# Design review: a minibinder against the CGNR zinc finger domain-containing protein

The target is the CGNR zinc finger domain-containing protein from Streptosporangiaceae.

Target sequence: MNELTVDRAHGRQVTPPATGPDRWTAIQEALAAAGLPRSDSLSPADADRLAGVAARLRPAFGAEARTEPVIEGLNQLLVRHGAVPNLHGHPDRSPVLAFHRADARLVDAWTADAATALAMVIGVGQGERLRSCEAANCERAFFDTTRNASRRFCGLSCQNRAKASAYRLRRAARTD

Starting binder, 63 residues: MKSPFSKLFDEALESGNLDPYTLELAAFAQFMEVILSGGKFEEEEEPLKEIGKRAYERRFLDY

Folding the sequences together gives this model.
């Protein structure tokens, strides 16, 4: 479910947040649900920018992910948000390679690193694993980690719904 | 042509396994997609979520 950008998840219609304060709240709740602290540096206006970012990242998942418009969109995000390799240093730990400037504001930092991650996954030939759920009424994006790159659904719930629907359709066809 | 290194390299490519760095980047990208969408992780996603969360924490502690 990618609710800043989609209307349906897991077979249910979901209304995306319509304004910056509601979008801000949705992002803060997602951070909390993931076990992360709230962001004090994110404003409602930033949440509006992030909704736009999410909409531009989403096409990298799914059957048309490696088309020229999608690649160009990722490149524009990289440029627009100042994506550069930056060896992120800490006094108490080994440095980590990030893709945002040390002084980047959070919107730019999140966008730069997310867009770079997608670009690198595509660039090493693993873009086929960037999937959009195939279940009816689900638009959830996911990364397929299966050995054969064969996962079609974002989770077991969606897989079970698809199996049940196929069974009902086959049974209905036999009785018609 | 017949180097032991070349054989090992070819076998790694043919296995279809995700290298740890690509897995970390993909896990991070999916993690951010869920966060940016205001969503939640499914139970089946917990191992990938943990990889993505760790990647996030290493890069965004100062925020």
């Amino acid at each position: 479910m990618n609710e800043l950008t989609v209307d349906r998840a897991h077979g249910r219609q979901v209304t995306p947040p319509a304004t910056g304060p509601d979008r801000w709240t949705a992002i803060q709740e997602a951070l909390a649900a993931a076990g992360l602290p709230r962001s004090d540096s994110l404003s409602p206006a930033d949440a509006d920018r992030l909704a736009g970012v999410a909409a531009r990242l989403r096409p990298a998942f799914g059957a048309e992910a490696r088309t020229e418009p999608v690649i160009e969109g990722l490149n524009q995000l990289l440029v627009r948000h100042g994506a550069v390799p930056n060896l992120h240093g800490h006094p108490d730990r080994s440095p980590v390679l990030a893709f945002h400037r040390a002084d980047a504001r959070l919107v730019d930092a999140w966008t730069a690193d997310a867009a770079t991650a997608l670009a690198m996954v595509i660039g090493v030939g693993q873009g086929e694993r960037l999937r959009s759920c195939e279940a009816a009424n689900c638009e959830r994006a996911f990364f397929d980690t299966t050995r054969n790159a064969s996962r079609r659904f974002c989770g077991l719930s969606c897989q079970n719904r698809a199996k049940a629907s196929a069974y009902r359709l086959r049974r209905a066809a036999r009785t018609d | 042509m017949k180097s032991p290194f070349s054989k090992l390299f070819d076998e790694a490519l043919e296995s279809g396994n995700l290298d740890p760095y690509t897995l970390e980047l993909a896990a991070f990208a999916q993690f951010m997609e869920v966060i940016l969408s205001g969503g939640k992780f499914e139970e089946e996603e917990e191992p990938l979520k943990e990889i993505g969360k760790r990647a996030y924490e290493r890069r965004f502690l100062d925020y």

Nobody has made or tested any of these binders; the structures and the effects on binding are all computed predictions.

## The end of helix 2 and the face of helix 3

Step 1 was I to Y at position 35. It was predicted to weaken binding greatly relative to the parent, meaning the best design so far (here, the starting design). Position 35 lies on the binder's helix 2, where isoleucine packed against the target's A30, L31 and W110. The model gave no reliable placement for the variant, so tyrosine's contacts cannot be read. A bulkier side chain with a hydroxyl probably suited these nonpolar surroundings poorly. The parent was kept.

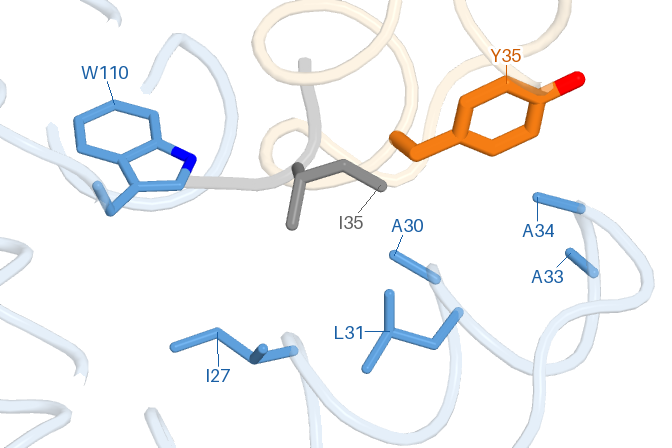
I to Y at position 35, with the old side chain gray, the new one orange and target residues including A30, L31 and W110 blue. These views use one predicted model apiece and draw its polar contacts as dashes; the description keeps to bonds found in a majority of the models.

Step 2 combined L to G at position 48, E to D at position 57 and R to M at position 58, all on helix 3. This binder was predicted to be a much weaker hit than the parent, which stayed in place. In the parent, L48 packed on the target's F143 and T145, E57 on its L36, and R58 on its V96. No dependable pose came back. Glycine has no side chain to replace leucine's packing, which may have contributed, but the three substitutions were never separated.

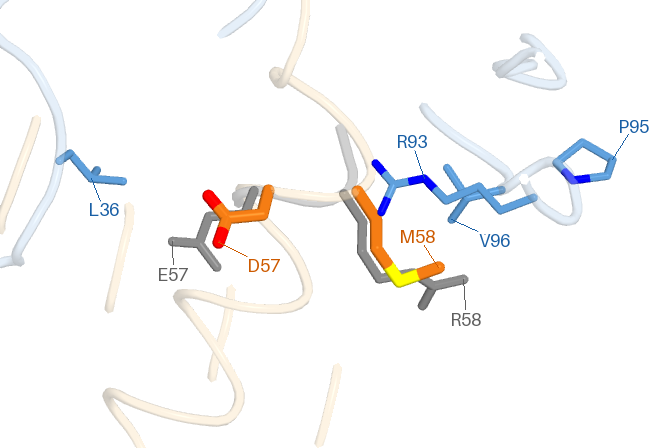
E to D at position 57 and R to M at position 58, near the target's L36, R93, P95 and V96.

Step 3 was L to Y at position 36, near the end of helix 2. The predicted outcome was a large loss of affinity, and the parent was retained. Tyrosine still packed on the target's L50 and W110, just as leucine had. Nearby, S37 gained packing on the target's E3, while Q30 lost F142, M32 lost A114 and E33 lost A141. The bulkier ring may have disturbed its neighbors, though these contacts do not fully explain so large a drop.

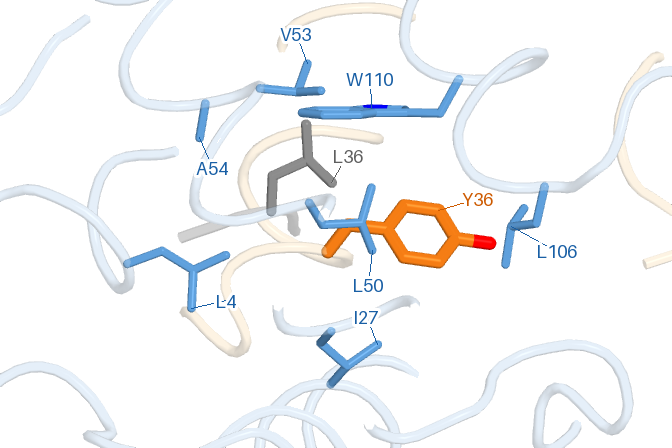
L to Y at position 36, with the target's L50, V53 and W110 among the residues drawn.

Step 4 was E to Y at position 44, at the start of helix 3. The outcome was a large predicted loss of binding to the target, so the parent did not change. The glutamate side chain had hydrogen-bonded to the backbone of the target's L156 and packed on that residue. The variant had no trustworthy pose. One plausible reason is that a large aromatic side chain could not stand in for a charged one here.

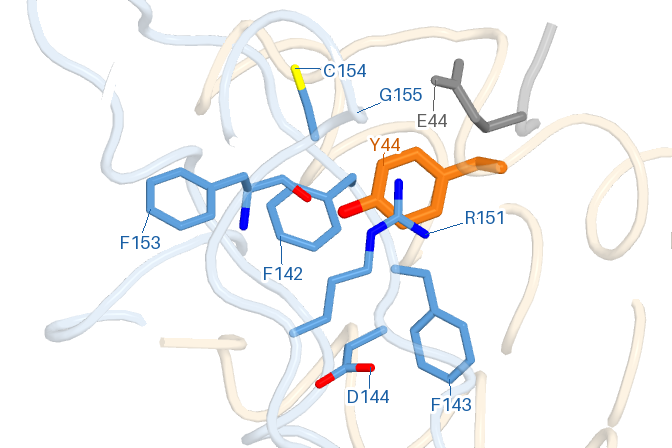
E to Y at position 44, with the variant laid onto the earlier design's pose near the target's F143, C154 and G155.

Step 5 was I to T at position 35, a second substitution at the position from step 1. The predicted verdict was a large loss, and isoleucine stayed. Its packing on the target's A30, L31 and W110 had no readable replacement, because the pose was again unreliable. Threonine is smaller and more polar, so it would be expected to offer less nonpolar contact.

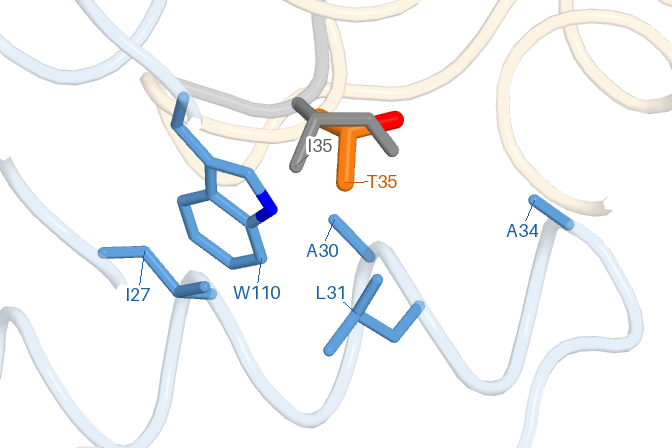
I to T at position 35, beside the target's A30, L31 and W110.

## The middle of helix 2 and the binder's C-terminal end

Step 6 paired F to H at position 28, on helix 2, with D to L at position 62, in the C-terminal loop. The pair was predicted to weaken binding greatly and was not kept. F28 had packed on the target's D113; histidine only grazed D113 and A117. L62 packed on the target's R93, where D62 had lightly touched H88 and H90. Y63 gained G89, but L18 lost R129, E33 lost A141, and K53 lost its hydrogen bond to the backbone of G35. Histidine's smaller, more polar ring may have cost contact, but the effects of the two substitutions cannot be separated.

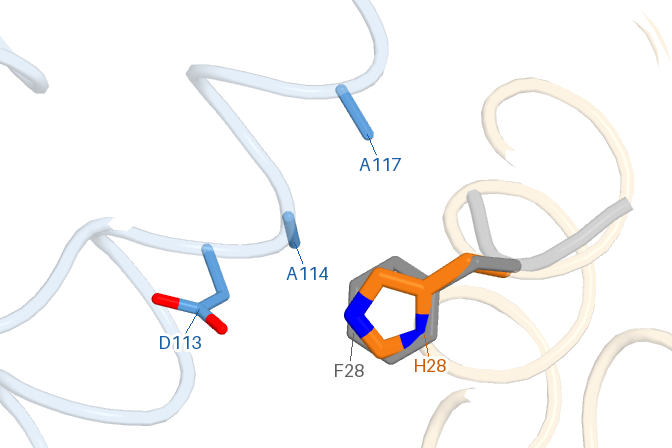
F to H at position 28, near the target's D113, A114 and A117.

Step 7 paired Q to N at position 30, on helix 2, with F to M at position 60, on helix 3. This binder was predicted to be a comparable hit to the parent, and neither substitution was carried forward. Q30 had packed on the target's F142 and hydrogen-bonded through its side chain to the backbone of F143; the shorter asparagine made only light contact there. M60 kept phenylalanine's packing on H100, A109, W110 and D113. Another large nonpolar side chain may therefore be tolerated at position 60, although a paired result could hide opposing effects.

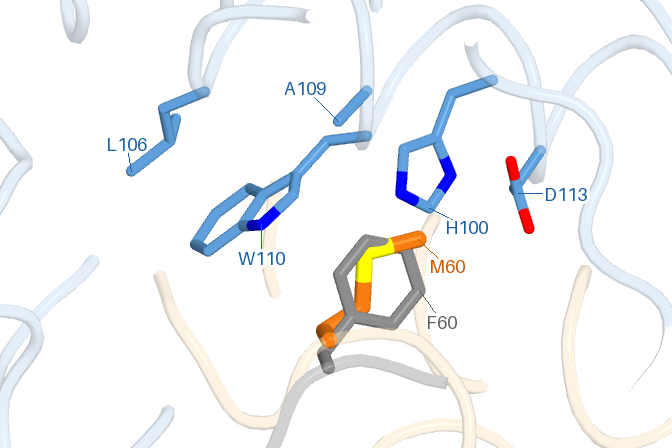
F to M at position 60, surrounded by the target's H100, A109, W110 and D113.

Step 8 combined Y to F at position 21, V to Y at position 34 and S to D at position 37, all on helix 2. The predicted outcome was a plain loss of affinity, and the parent remained. F21 packed on the target's M120, and Y34 gained packing and a hydrogen bond with R140, plus a hydrogen bond to the backbone of A141. At position 37, contacts with the target's M1, N2, E3 and L4 gave way to a light touch on A54. Elsewhere, E33 lost A141, I35 lost W110 and L48 lost F143. The contacts do not settle which substitution was responsible.

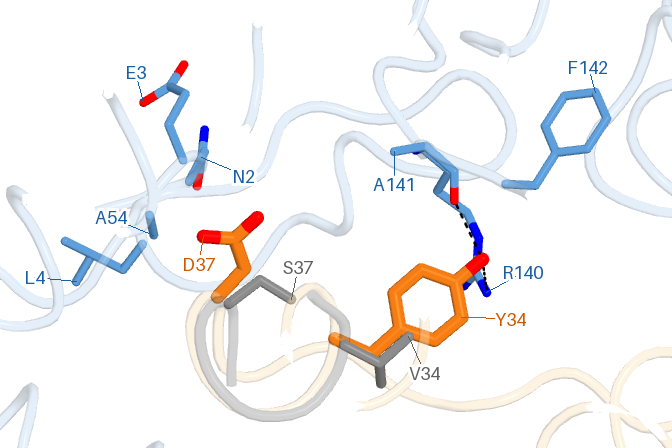
V to Y at position 34 and S to D at position 37, with the target's N2, E3, A54 and R140 among the residues drawn.

## The end of helix 2, by the target's L50 and V53

Step 9 was L to M at position 36. The outcome was a predicted gain in binding to the target, and M36 was carried forward in a new parent. Methionine kept leucine's packing on the target's L50 and W110 and added V53. Its flexible, nonpolar side chain may have fitted this surface better. Other contacts shifted both ways: T22 gained V121, L23 gained F143 and E42 gained packing on R140, while E33 lost A141, and E44 and K53 lost hydrogen bonds to the backbones of L156 and G35.

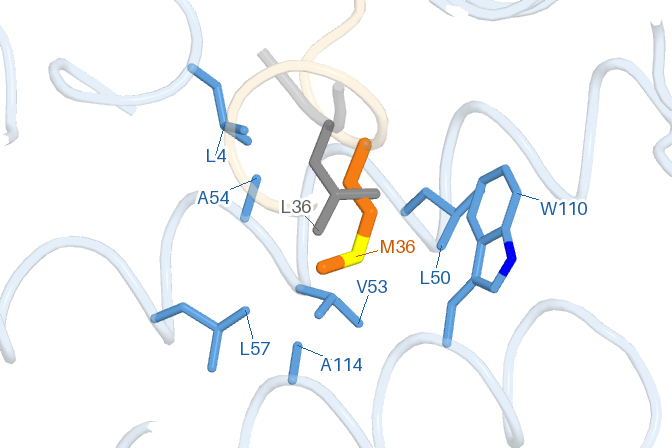
L to M at position 36, near the target's L50, V53 and W110.

Step 10 was S to M at position 37. The predicted verdict was neutral, so serine stayed. In the new parent S37 only brushed the target's A54, whereas methionine packed on it. The added nonpolar contact was apparently too small to matter.

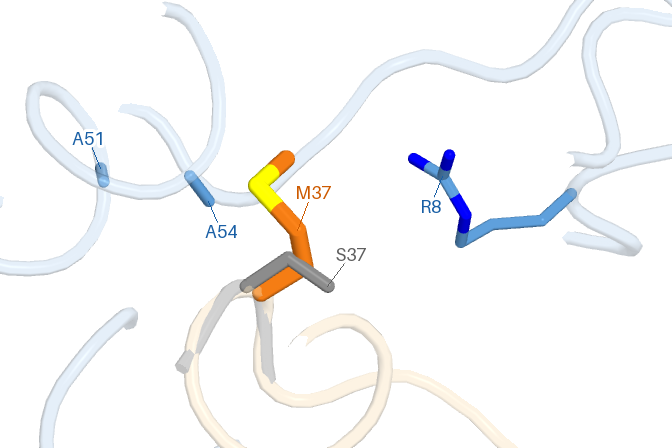
S to M at position 37, beside the target's R8, A51 and A54.

## Helix 1, the loop before helix 3, and position 22

Step 11 combined S to W at position 15, on helix 1, E to Y at position 42, in the loop before helix 3, and E to Y at position 44. Together they were predicted to weaken binding greatly, and the parent was kept. S15 had packed on the target's R147 and E44 on its G155, while E42 had hydrogen-bonded to H10 and formed a salt bridge with R140. The variant's pose was unreliable. Losing two negative charges may have hurt, and position 44 had already rejected tyrosine alone, but the shares cannot be divided.

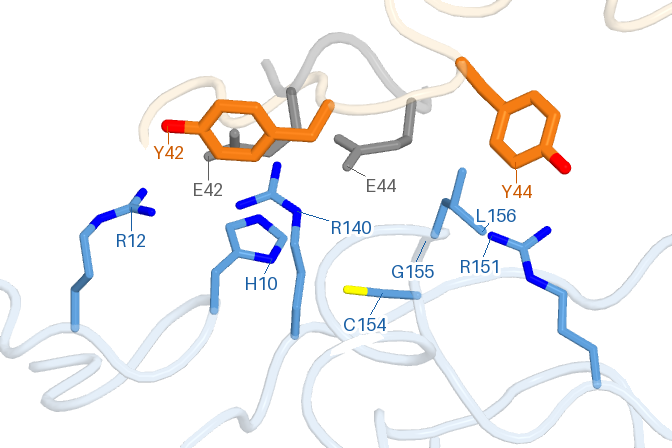
E to Y at positions 42 and 44, with the variant laid onto the earlier design's pose near the target's H10, R140 and G155.

Step 12 combined S to T at position 15, T to K at position 22, on helix 2, and E to P at position 44. This binder was predicted to be a much weaker hit than the parent, which was unchanged. T22 had packed on the target's V121, V124 and Q126. No new contacts could be read with confidence. Lysine's charge was probably a poor match for the two valines, though the other substitutions may also have contributed.

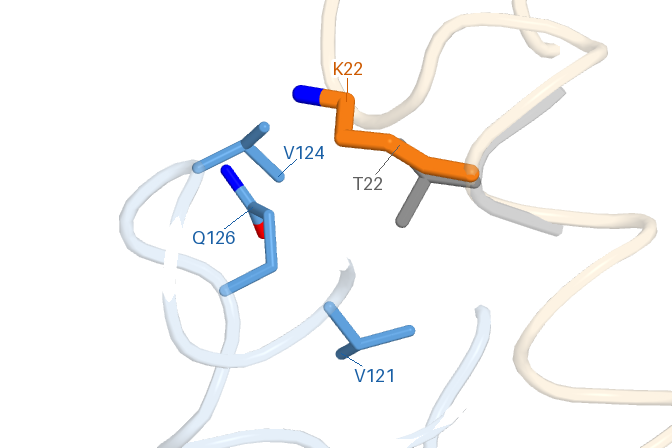
T to K at position 22, facing the target's V121, V124 and Q126.

Step 13 combined N to Q at position 17 and L to N at position 18, both in the loop after helix 1, with F to Y at position 31, on helix 2. The predicted outcome was a plain loss of affinity, and none was kept. N17's backbone hydrogen bond to the target's Q126 disappeared. L18 had packed on R129, F143 and T145, but asparagine made only light contact, perhaps because it is too polar beside F143. Y31 kept its packing on A34 and L36 and added a hydrogen bond to A34's backbone, which did not rescue the combination.

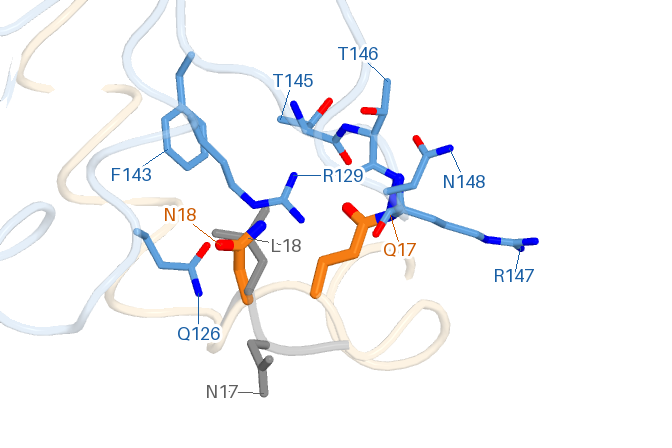
N to Q at position 17 and L to N at position 18, near the target's Q126, R129, F143 and T145.

Step 14 paired L to V at position 18 with F to H at position 28. The outcome was a plain predicted loss of binding to the target, and the parent stood. V18 still packed on the target's R129 and F143 but lost T145, and H28 merely grazed D113. N17 also lost its backbone hydrogen bond to Q126, and F41 its packing on A34. Smaller side chains at both positions probably covered less of the target, but neither was tested alone.

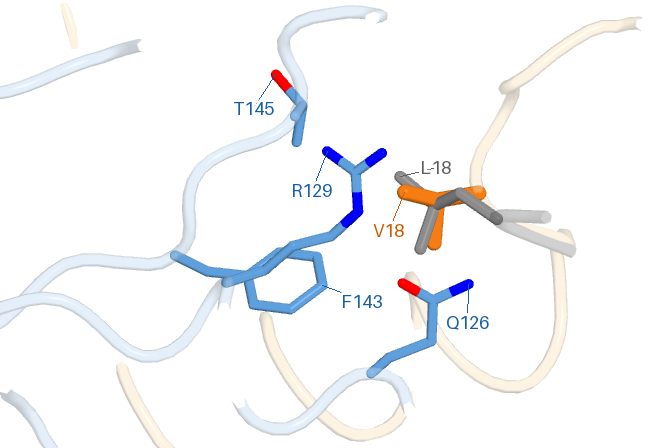
L to V at position 18, near the target's R129, F143 and T145.

Step 15 combined T to Q at position 22, F to Y at position 31 and M to V at position 32, all on helix 2. The predicted verdict was a large loss, and the parent was retained. T22 had packed on the target's V121, V124 and Q126, F31 on its A34 and L36, and M32 on its W110 and A114. The pose was not dependable, so the contacts offer no explanation.

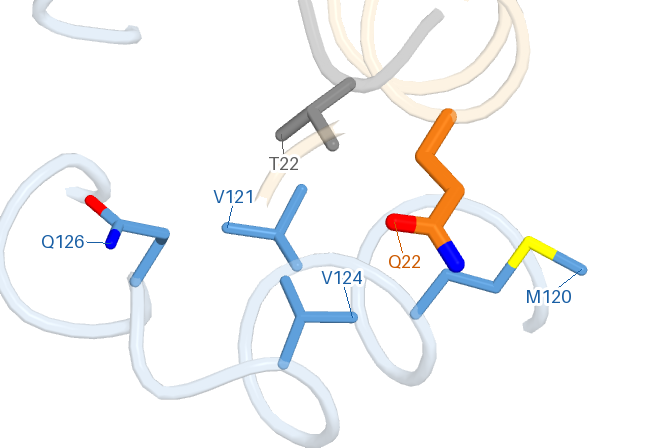
T to Q at position 22, near the target's V121, V124 and Q126.

## The R140 and T145 to R147 stretch

Step 16 paired G to S at position 16, on helix 1, with G to E at position 39, in the loop after helix 2. The pair was predicted to improve binding, and both substitutions were carried into a new parent. S16 packed on the target's T145, where glycine had made no steady contact. E39 formed a salt bridge with R140, a natural match of opposite charges that may have helped. E14 and S15 gained backbone hydrogen bonds with R147, while N17 lost Q126, T22 lost V121 and L23 lost F143. The gain belongs to the pair.

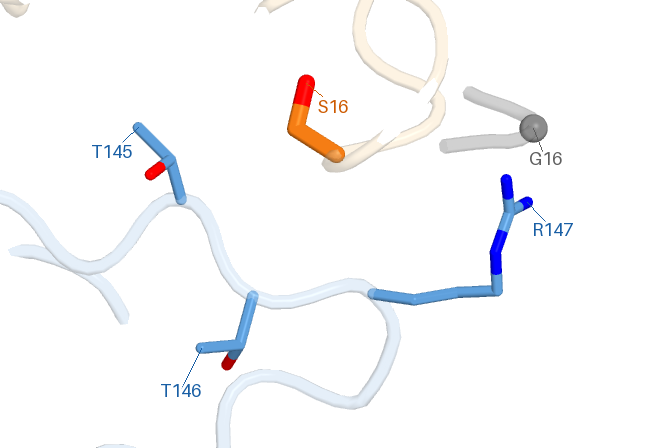
G to S at position 16, with the old binder laid onto the new pose near the target's T145, T146 and R147.

Step 17 combined E to Y at position 33, on helix 2, E to K at position 42 and L to I at position 48, on helix 3. This binder was predicted to be a stronger hit than the parent, and all three substitutions were kept. Y33 packed on the target's A54, R58, F61 and A141, where glutamate had made only light contact; its larger aromatic side chain may have helped. K42 gave up H10 and R12 but packed on R140 and C154. I48 kept leucine's contacts with F143 and T145. R59 lost a hydrogen bond to L97's backbone, and the separate contributions remain unknown.

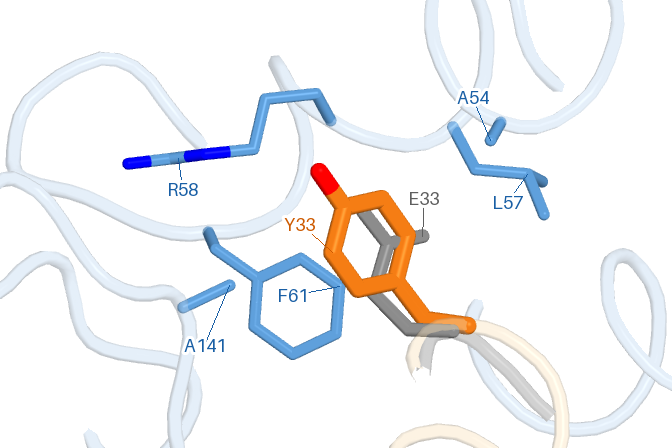
E to Y at position 33, among the target's A54, R58, F61 and A141.

## The final design

The best design overall was the one from step 17, predicted to bind far better than the start. It carries S16, Y33, M36, E39, K42 and I48.

Final binder: MKSPFSKLFDEALESSNLDPYTLELAAFAQFMYVIMSGEKFKEEEEPIKEIGKRAYERRFLDY

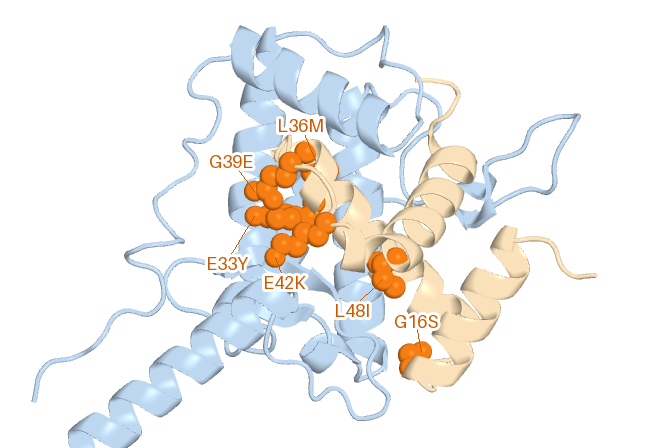
The whole final complex, with the target pale blue, the binder pale orange and the side chains that differ from the start shown as orange spheres.

## What this target wants from a binder

The predictions favor a nonpolar helix 2. Position 35 should stay isoleucine against A30, L31 and W110, since both tyrosine and threonine failed there alone. Position 36 favors methionine over leucine, and tyrosine should be avoided. Phenylalanine at 28 and leucine at 18 look worth keeping, though their replacements were tested only in combinations. Threonine at 22 also deserves caution, for the same reason.

Around R140, a glutamate at 39 is a reasonable choice, supported by a paired gain. Position 42 does not strictly need an acid, since lysine appeared in a winning combination. Glutamate at 44 should stay: tyrosine failed there alone, and both combinations that replaced it also failed.

Tyrosine at 33, serine at 16 and isoleucine at 48 belong to favorable combinations, but their individual value is unproven. Position 37 appears to offer little, and methionine at 60 may be tolerated. The main things to avoid are bulky or polar replacements at 35 and loss of the acid at 44.